Nanobody mutations against 5-carboxymethyl-2-hydroxymuconate Delta-isomerase

The target is 5-carboxymethyl-2-hydroxymuconate Delta-isomerase from Maritalea porphyrae: MPHIIIEYSAPLAAQYDLSALCEELFEAAMSTSAFDTPQDIKVRMLPASHWFQQVENPSFVHITVRLLVGRTLAQKQEVTSSILQAAFQRLTDVGSISVDIKEIVRETYVKRAI

The starting nanobody, numbered sequentially along its chain, is: QVQLVESGGGLVQAGGSLRLSCAASGFTGDIIRLAWYRQAPGKEREWVAAISGLGGITKYADSVKGRFTISRDNAKNTVYLQMNSLKPEDTAVYYCYVLSGGRYWGQGTQVTVSA

A model of the two together, with the target as the first chain:
Amino acid sequence: MPHIIIEYSAPLAAQYDLSALCEELFEAAMSTSAFDTPQDIKVRMLPASHWFQQVENPSFVHITVRLLVGRTLAQKQEVTSSILQAAFQRLTDVGSISVDIKEIVRETYVKRAI
Amino acid sequence: QVQLVESGGGLVQAGGSLRLSCAASGFTGDIIRLAWYRQAPGKEREWVAAISGLGGITKYADSVKGRFTISRDNAKNTVYLQMNSLKPEDTAVYYCYVLSGGRYWGQGTQVTVSA
């Protein structure tokens, strides 16, 4: 069920192998106690073709992890820390890298997987 | 420079055991994940087992749960795969893998399980 959504300033696609980063962030998530089923994790990149930051290096990567309610705070902190560490090690010249959790309300979530 | 050196492969009869080792060196960043993958002839490389770099969290593919155990010796930067109750279906080249500022692969070690 987890979704890892990576929003990024579009020129980064020319500087970094973002397909490899998807796989690496999947692996960072699987290296935590929060996820046991690798088949449930979906990772995707979303380019921001237009953005603004009032800084000298206006590049960014923001990673949202969507997961069902029920993990502990410690598990969620483990997830964001693991993902940030993997992203930080790859994205060495990106101005802003951030990760957060957005929990999914179970009562309005459904899925089908084959 | 980064190096991953596997050892411990060989020929074993079904029901037998082998222990694979992978010595990891040359990493400058924290290790996020250490894993074993395998590739049988004519098949895609598949994940077998993983251990986290920070918390010692272990994960296994369904096909090897209960038979294989991944472990590491942090002092030596060495990861192990203990393979018990081996089946002919486990025959493959086994690859060590490390995630640390990039993805790194060993050269592979052959495991052959005879009926």
């Amino acid at each position: 069920m987890p979704h890892i959504i990576i929003e990024y300033s579009a020129p980064l696609a020319a500087q970094y192998d973002l397909s490899a980063l998807c796989e690496e962030l999947f692996e960072a998530a699987m290296s935590t106690s929060a996820f046991d089923t690798p088949q449930d994790i979906k990772v995707r990149m979303l380019p921001a073709s237009h953005w603004f930051q009032q800084v000298e290096n206006p590049s960014f990567v923001h990673i949202t992890v969507r997961l069902l309610v029920g993990r502990t705070l410690a598990q969620k902190q483990e997830v964001t820390s693991s993902i940030l560490q993997a992203a930080f090690q790859r994205l060495t010249d990106v101005g802003s890298i951030s990760v957060d959790i957005k929990e999914i309300v179970r009562e309005t979530y459904v899925k089908r997987a084959i | 420079q980064v190096q991953l050196v596997e050892s411990g492969g060989g020929l074993v009869q079904a029901g037998g055991s082998l222990r694979l080792s992978c010595a990891a060196s040359g990493f400058t960043g924290d290790i996020i994940r250490l894993a074993w993958y395998r590739q049988a002839p004519g098949k895609e490389r598949e994940w077998v087992a993983a251990i986290s770099g920070l918390g010692g969290i272990t994960k296994y593919a369904d096909s090897v749960k209960g038979r294989f155990t991944i472990s590491r010796d942090n002092a030596k930067n060495t990861v192990y795969l203990q393979m018990n109750s081996l089946k002919p279906e486990d025959t493959a080249v086994y690859y060590c893998y490390v995630l640390s500022g990039g993805r790194y692969w060993g050269q592979g070690t052959q495991v052959t399980v005879s009926a």

All structures and effects here come from comparing computed models, and none is measured.

In the first trial, I32->V, Y97->H and G101->V together are predicted to strongly disfavor binding. In the parent sequence, binder I32 in CDR1 rests against target A28 and Q85, while in CDR3, Y97 hydrogen bonds to target E27 and the G101 backbone to target Q89. The variant has no reliable pose, so the loss cannot be traced to any one mutation.

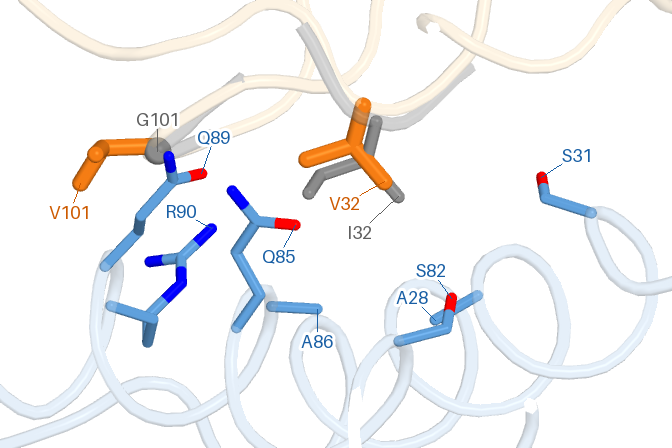
I32->V and G101->V laid onto the parent pose near target A28, Q85 and Q89, with old side chains gray, new ones orange and target residues blue. In every panel, a dashed line is a polar contact in that particular model; the text goes by what most predictions agree on, which may be fewer bonds.

Owing to G29->S, I57->L, G102->T and R103->Q, the modelled complex weakens sharply. Both glycines only graze the target, and binder I57 in CDR2 lies against target T32 and S33. Binder R103 forms salt bridges with target E23 and E24, which neutral glutamine cannot do. That is a plausible cost, though the variant is not placed reliably enough to confirm it.

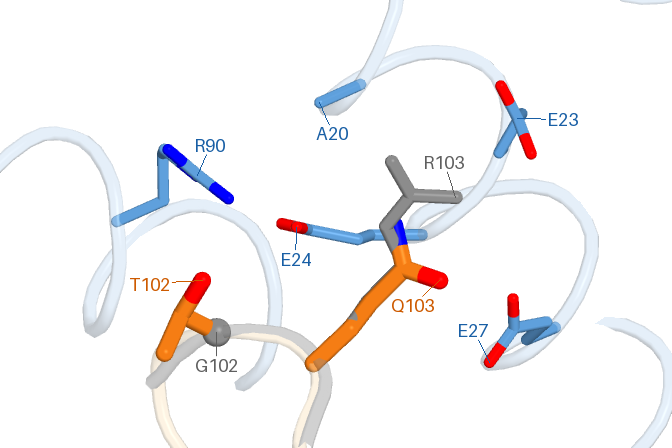
R103->Q and G102->T overlaid on the parent pose beside target E23, E24 and R90.

If I57->Y alone were made, predicted binding would be badly compromised. A larger aromatic ring replaces the isoleucine against the target loop at T32 and S33. The model finds no dependable pose, suggesting that this parent sequence accommodates the ring poorly.

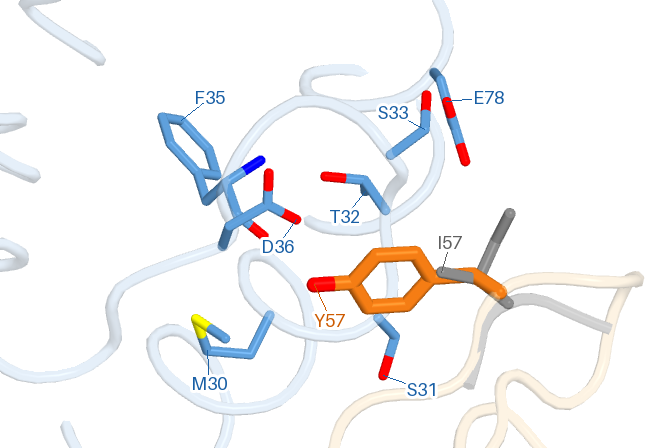
I57->Y superimposed on the parent pose near target T32 and S33.

Given I32->F, Y97->L, S100->T and G102->D, the variant is expected to bind far more weakly than the parent sequence. Phenylalanine adds bulk by target A28 and Q85, and leucine lacks the hydroxyl for bonding to target E27. Binder S100 only skims target Q89, while the new aspartate brings negative charge near target E24. With the pose uncertain, these remain possible causes.

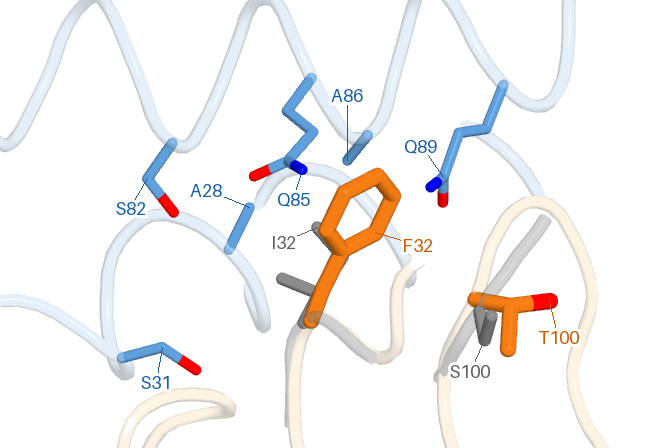
I32->F and S100->T laid onto the parent pose near target A28, Q85 and Q89.

G29->F in CDR1 is predicted to weigh heavily against binding. The glycine has only a glancing contact with target Q89. Phenylalanine offers more surface and allows less backbone freedom, but no convincing pose emerges to show the consequences.

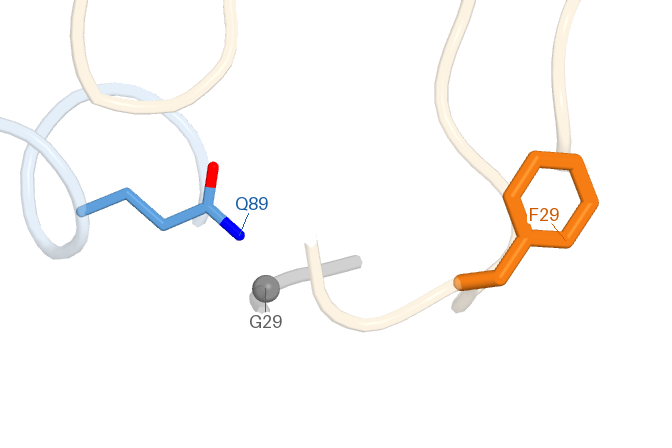
G29->F overlaid on the parent pose beside target Q89.

With G29->L, the computed complex again weakens greatly. Leucine also leaves the binder without a settled pose, so the trouble is not specific to an aromatic ring. In this parent sequence, the loop near target Q89 may depend on glycine's small size or flexibility.

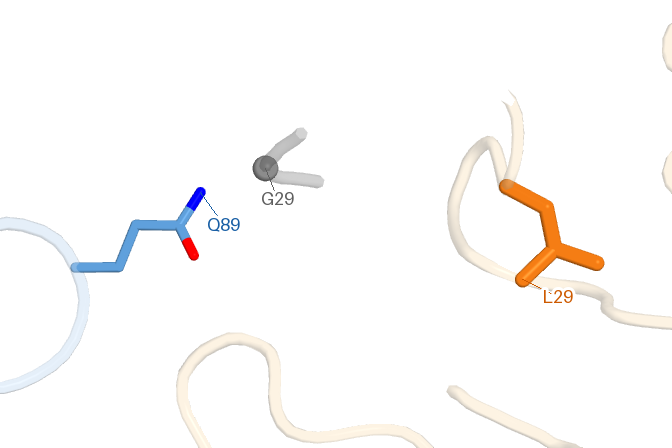
G29->L superimposed on the parent pose beside target Q89.

Were R33->M, I57->L and R103->K made, predicted binding would suffer. Methionine cannot keep the salt bridge from binder R33 to target E27. Lysine retains the charge facing target E23 and E24 with a shorter reach, and leucine alters the branching beside target T32 and S33. The pose is unreliable and the effects cannot be separated.

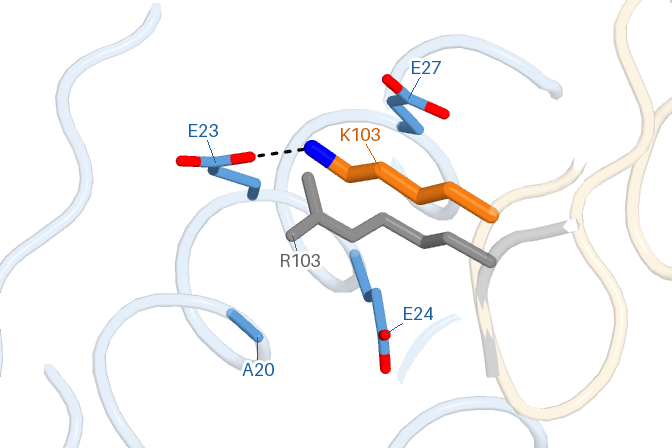
R103->K with target A20, E23, E24 and E27.

Given I32->L, the variant is expected to fall short of the parent sequence in binding. The two side chains are the same size, but isoleucine branches closer to the backbone. Shape may therefore matter against target A28 and Q85, although the variant's placement is uncertain.

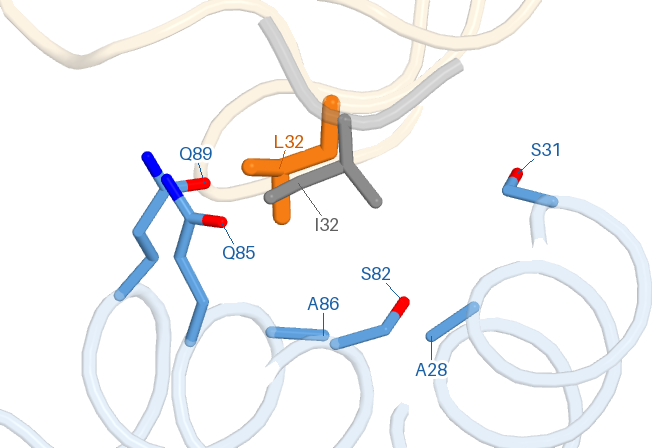
I32->L near target A28, Q85 and A86.

S52->H in CDR2 strongly disfavors binding in the prediction. The small binder serine sits against target S31, near the end of a helix. A rigid imidazole may fit that spot poorly, but there is no trustworthy pose to check.

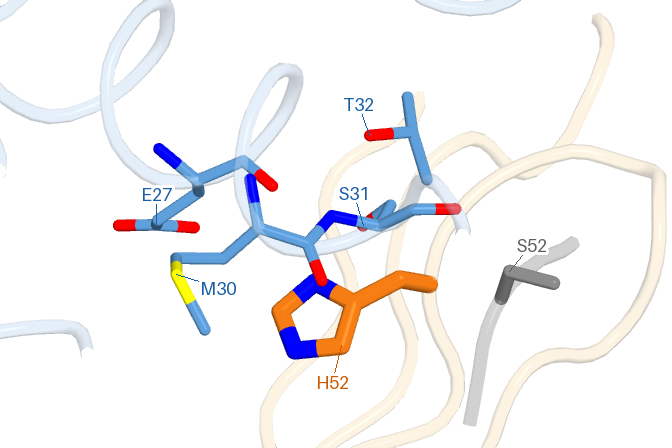
S52->H laid onto the parent pose near target M30, S31 and T32.

Owing to S52->N, the modelled complex strengthens. Asparagine keeps the contact with target S31, and binder I32 now also reaches target Q89. A compact, neutral amide seems suited to this polar spot, though no new hydrogen bond appears to explain the gain. This variant becomes the parent sequence.

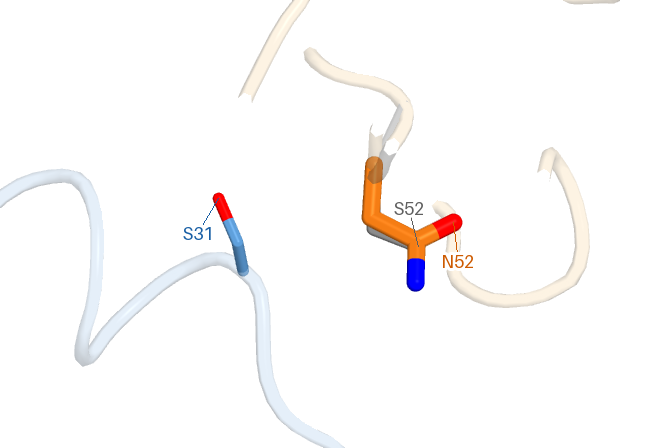
S52->N beside target S31.

If G29->F, D30->R, G55->T and I57->Y were made together, predicted binding would be much improved. Binder F29 lies against target Q89, which the glycine only brushed. Binder R30 trades the aspartate's hydrogen bond to target Q85 for packing and keeps the backbone bond to Q89. In CDR2, where G55 had no stable contact, T55 touches target E78 and hydrogen bonds to it, as suits a hydroxyl facing a carboxylate.

Binder Y57 covers target T32 and S33 but gives up the isoleucine's contact with target S31. Binder R33 now touches that serine, and N52 hydrogen bonds to its side chain and backbone. G29->F and I57->Y each scored poorly alone in the starting design, so their effects appear to depend on the surrounding sequence. No single mutation can take the credit, and all four are carried forward.

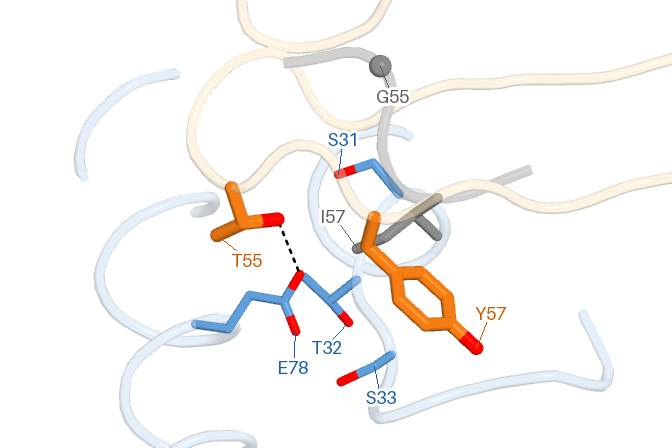
I57->Y and G55->T with target S31, T32, S33 and E78.

Given R103->S, the variant is expected to bind far less well than the parent sequence. The arginine lies along target E23 and E24 and pairs with the charge on E23, whereas serine offers only a backbone hydrogen bond to E24. Binder R33 gains contact with target M30, but L54 leaves target S82 and T55 leaves target E78. The long, positive side chain probably helps hold the whole binder in position.

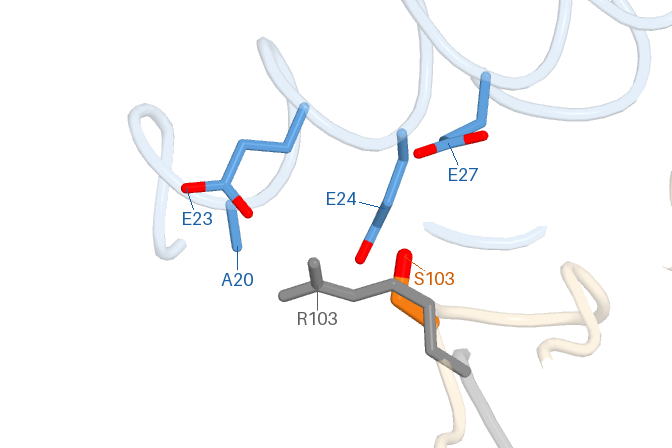
R103->S facing target E23, E24 and E27.

K59->H in CDR2 is predicted to disfavor binding. Lysine hydrogen bonds to the backbone of target M30, T32 and F35. Histidine keeps these bonds and adds contact with target S31, but binder N52 loses a hydrogen bond it makes to target S82 in the parent sequence. That loss may contribute, and a flexible, charged amine may also suit backbone carbonyls better than a ring does.

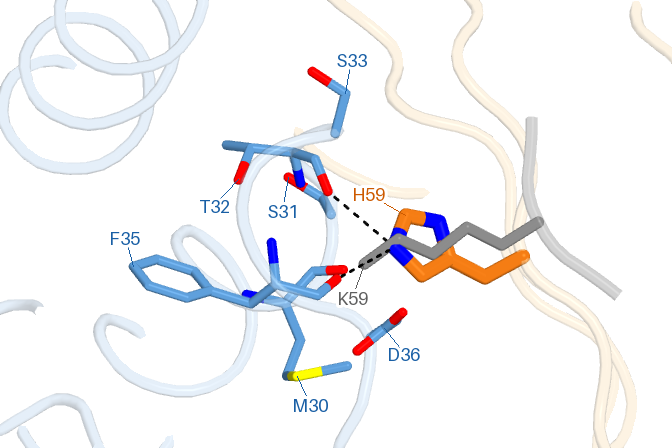
K59->H near target M30, S31, T32 and F35.

With R30->G, I32->V and R33->L, the computed complex strengthens. Binder G30 drops the packing against target Q85 but retains the backbone bond to Q89. V32 stays against target A28, Q85 and A86 while letting go of Q89. L33 keeps contact with target E27 and S31 without the salt bridge, and L54 gains contact with target S81. Smaller side chains may let the binder sit more snugly, and the salt bridge from position 33 appears dispensable here. This variant becomes the parent sequence.

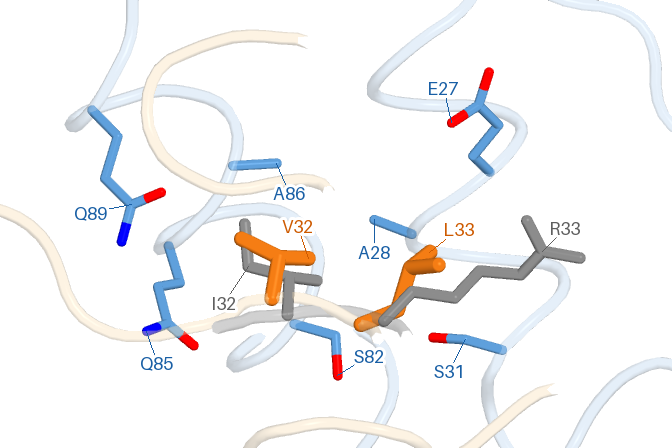
I32->V and R33->L with target E27, A28, S31, Q85 and A86.

If N52->D, T55->R, Y57->E and L99->I were made, predicted binding would be severely compromised. Aspartate removes the donor group of binder N52, which bonds to target S31 and S82. Arginine replaces the hydroxyl at target E78, glutamate replaces the ring over target T32 and S33, and isoleucine reshapes the CDR3 contact with target E24. New negative charges may suit this acidic surface poorly, but no reliable pose is available to tell.

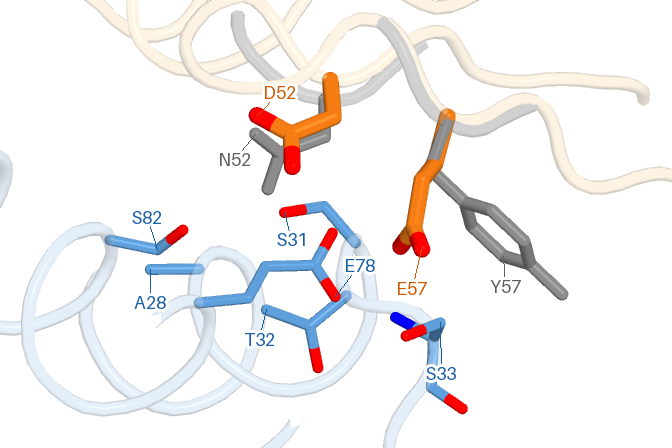
N52->D and Y57->E overlaid on the parent pose near target S31, T32, S33 and S82.

Given N52->L, the variant is expected to fall far behind the parent sequence in binding. Leucine is close to asparagine in size and touches target T32 and E78 as well as S31, but it cannot make the hydrogen bonds to target S31 and S82. The extra nonpolar contact apparently does not make up for them.

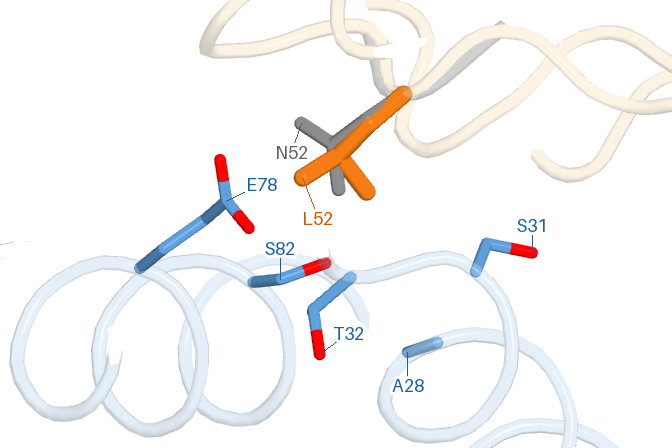
N52->L among target S31, T32, E78 and S82.

G30->R in CDR1 has an essentially neutral influence on predicted binding. Either residue hydrogen bonds to target Q89 through its backbone, so the side chain seems to matter little. This suggests that the earlier gain with R30->G came from I32->V, R33->L or both. The parent sequence keeps G30.

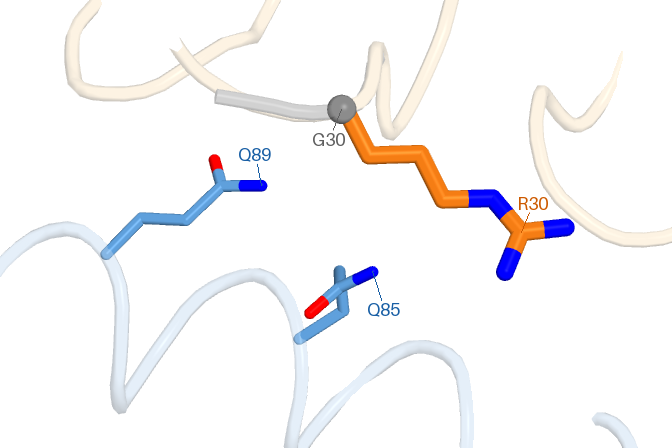
G30->R beside target Q85 and Q89.

Owing to F29->G, L33->Y, N52->S and T55->S, the modelled complex weakens markedly. Binder G29 only brushes target Q89, and Y33 touches target S31 but no longer E27. S52 stays against S31 without the hydrogen bonds to target S31 and S82. S55 preserves the threonine's contacts with target E78, so the other three mutations are likelier causes, though none is isolated here.

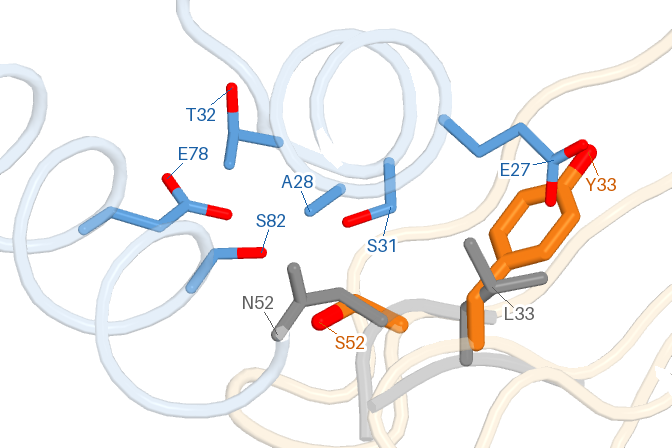
N52->S and L33->Y with target E27, S31 and S82.

The best design overall carries G29->F, D30->G, I32->V, R33->L, S52->N, G55->T and I57->Y. It is predicted to bind far better than the starting nanobody, with a confidently modelled interface.

Its sequence is: QVQLVESGGGLVQAGGSLRLSCAASGFTFGIVLLAWYRQAPGKEREWVAAINGLTGYTKYADSVKGRFTISRDNAKNTVYLQMNSLKPEDTAVYYCYVLSGGRYWGQGTQVTVSA

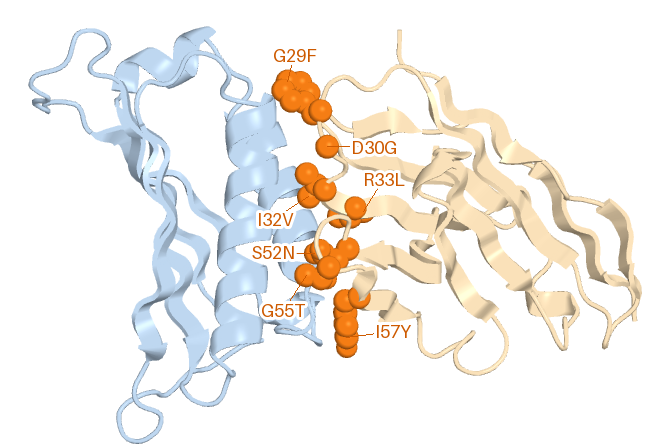
The whole final complex, with the target pale blue, the binder pale orange and the side chains that differ from the start as orange spheres.

The predictions favor a binder that spans the target's E23 to S31 helix, the loop after it and the E78 to Q89 helix. Single mutations give the clearest support to three binder positions. Position 52 favors a compact, neutral amide that bonds to target S31 and S82. Position 103 favors a long, positive side chain at target E23, E24 and E27. Position 59 favors lysine reaching the backbone of target M30, T32 and F35.

With support only from combined mutations, the models favor modest aliphatic side chains at binder 32 and 33, against target A28 and A86 and against E27 and S31 respectively, and a small hydroxyl at 55 for target E78. Binder Y97 at target E27, L99 at E24 and L54 at S81 and Q85 also line the interface, though none is tested alone. Binder positions 30 and 101 hold target Q89 through their backbones, and 30 accepts either glycine or arginine.

The changes to avoid, by these predictions, are histidine or leucine at binder 52, histidine at 59, serine at 103 and, at least in the starting design, leucine at 29 or 32. Aromatic rings at 29 and 57 belong to the best design but are disfavored when added singly to the start, so they are best judged together with the mutations that accompany them.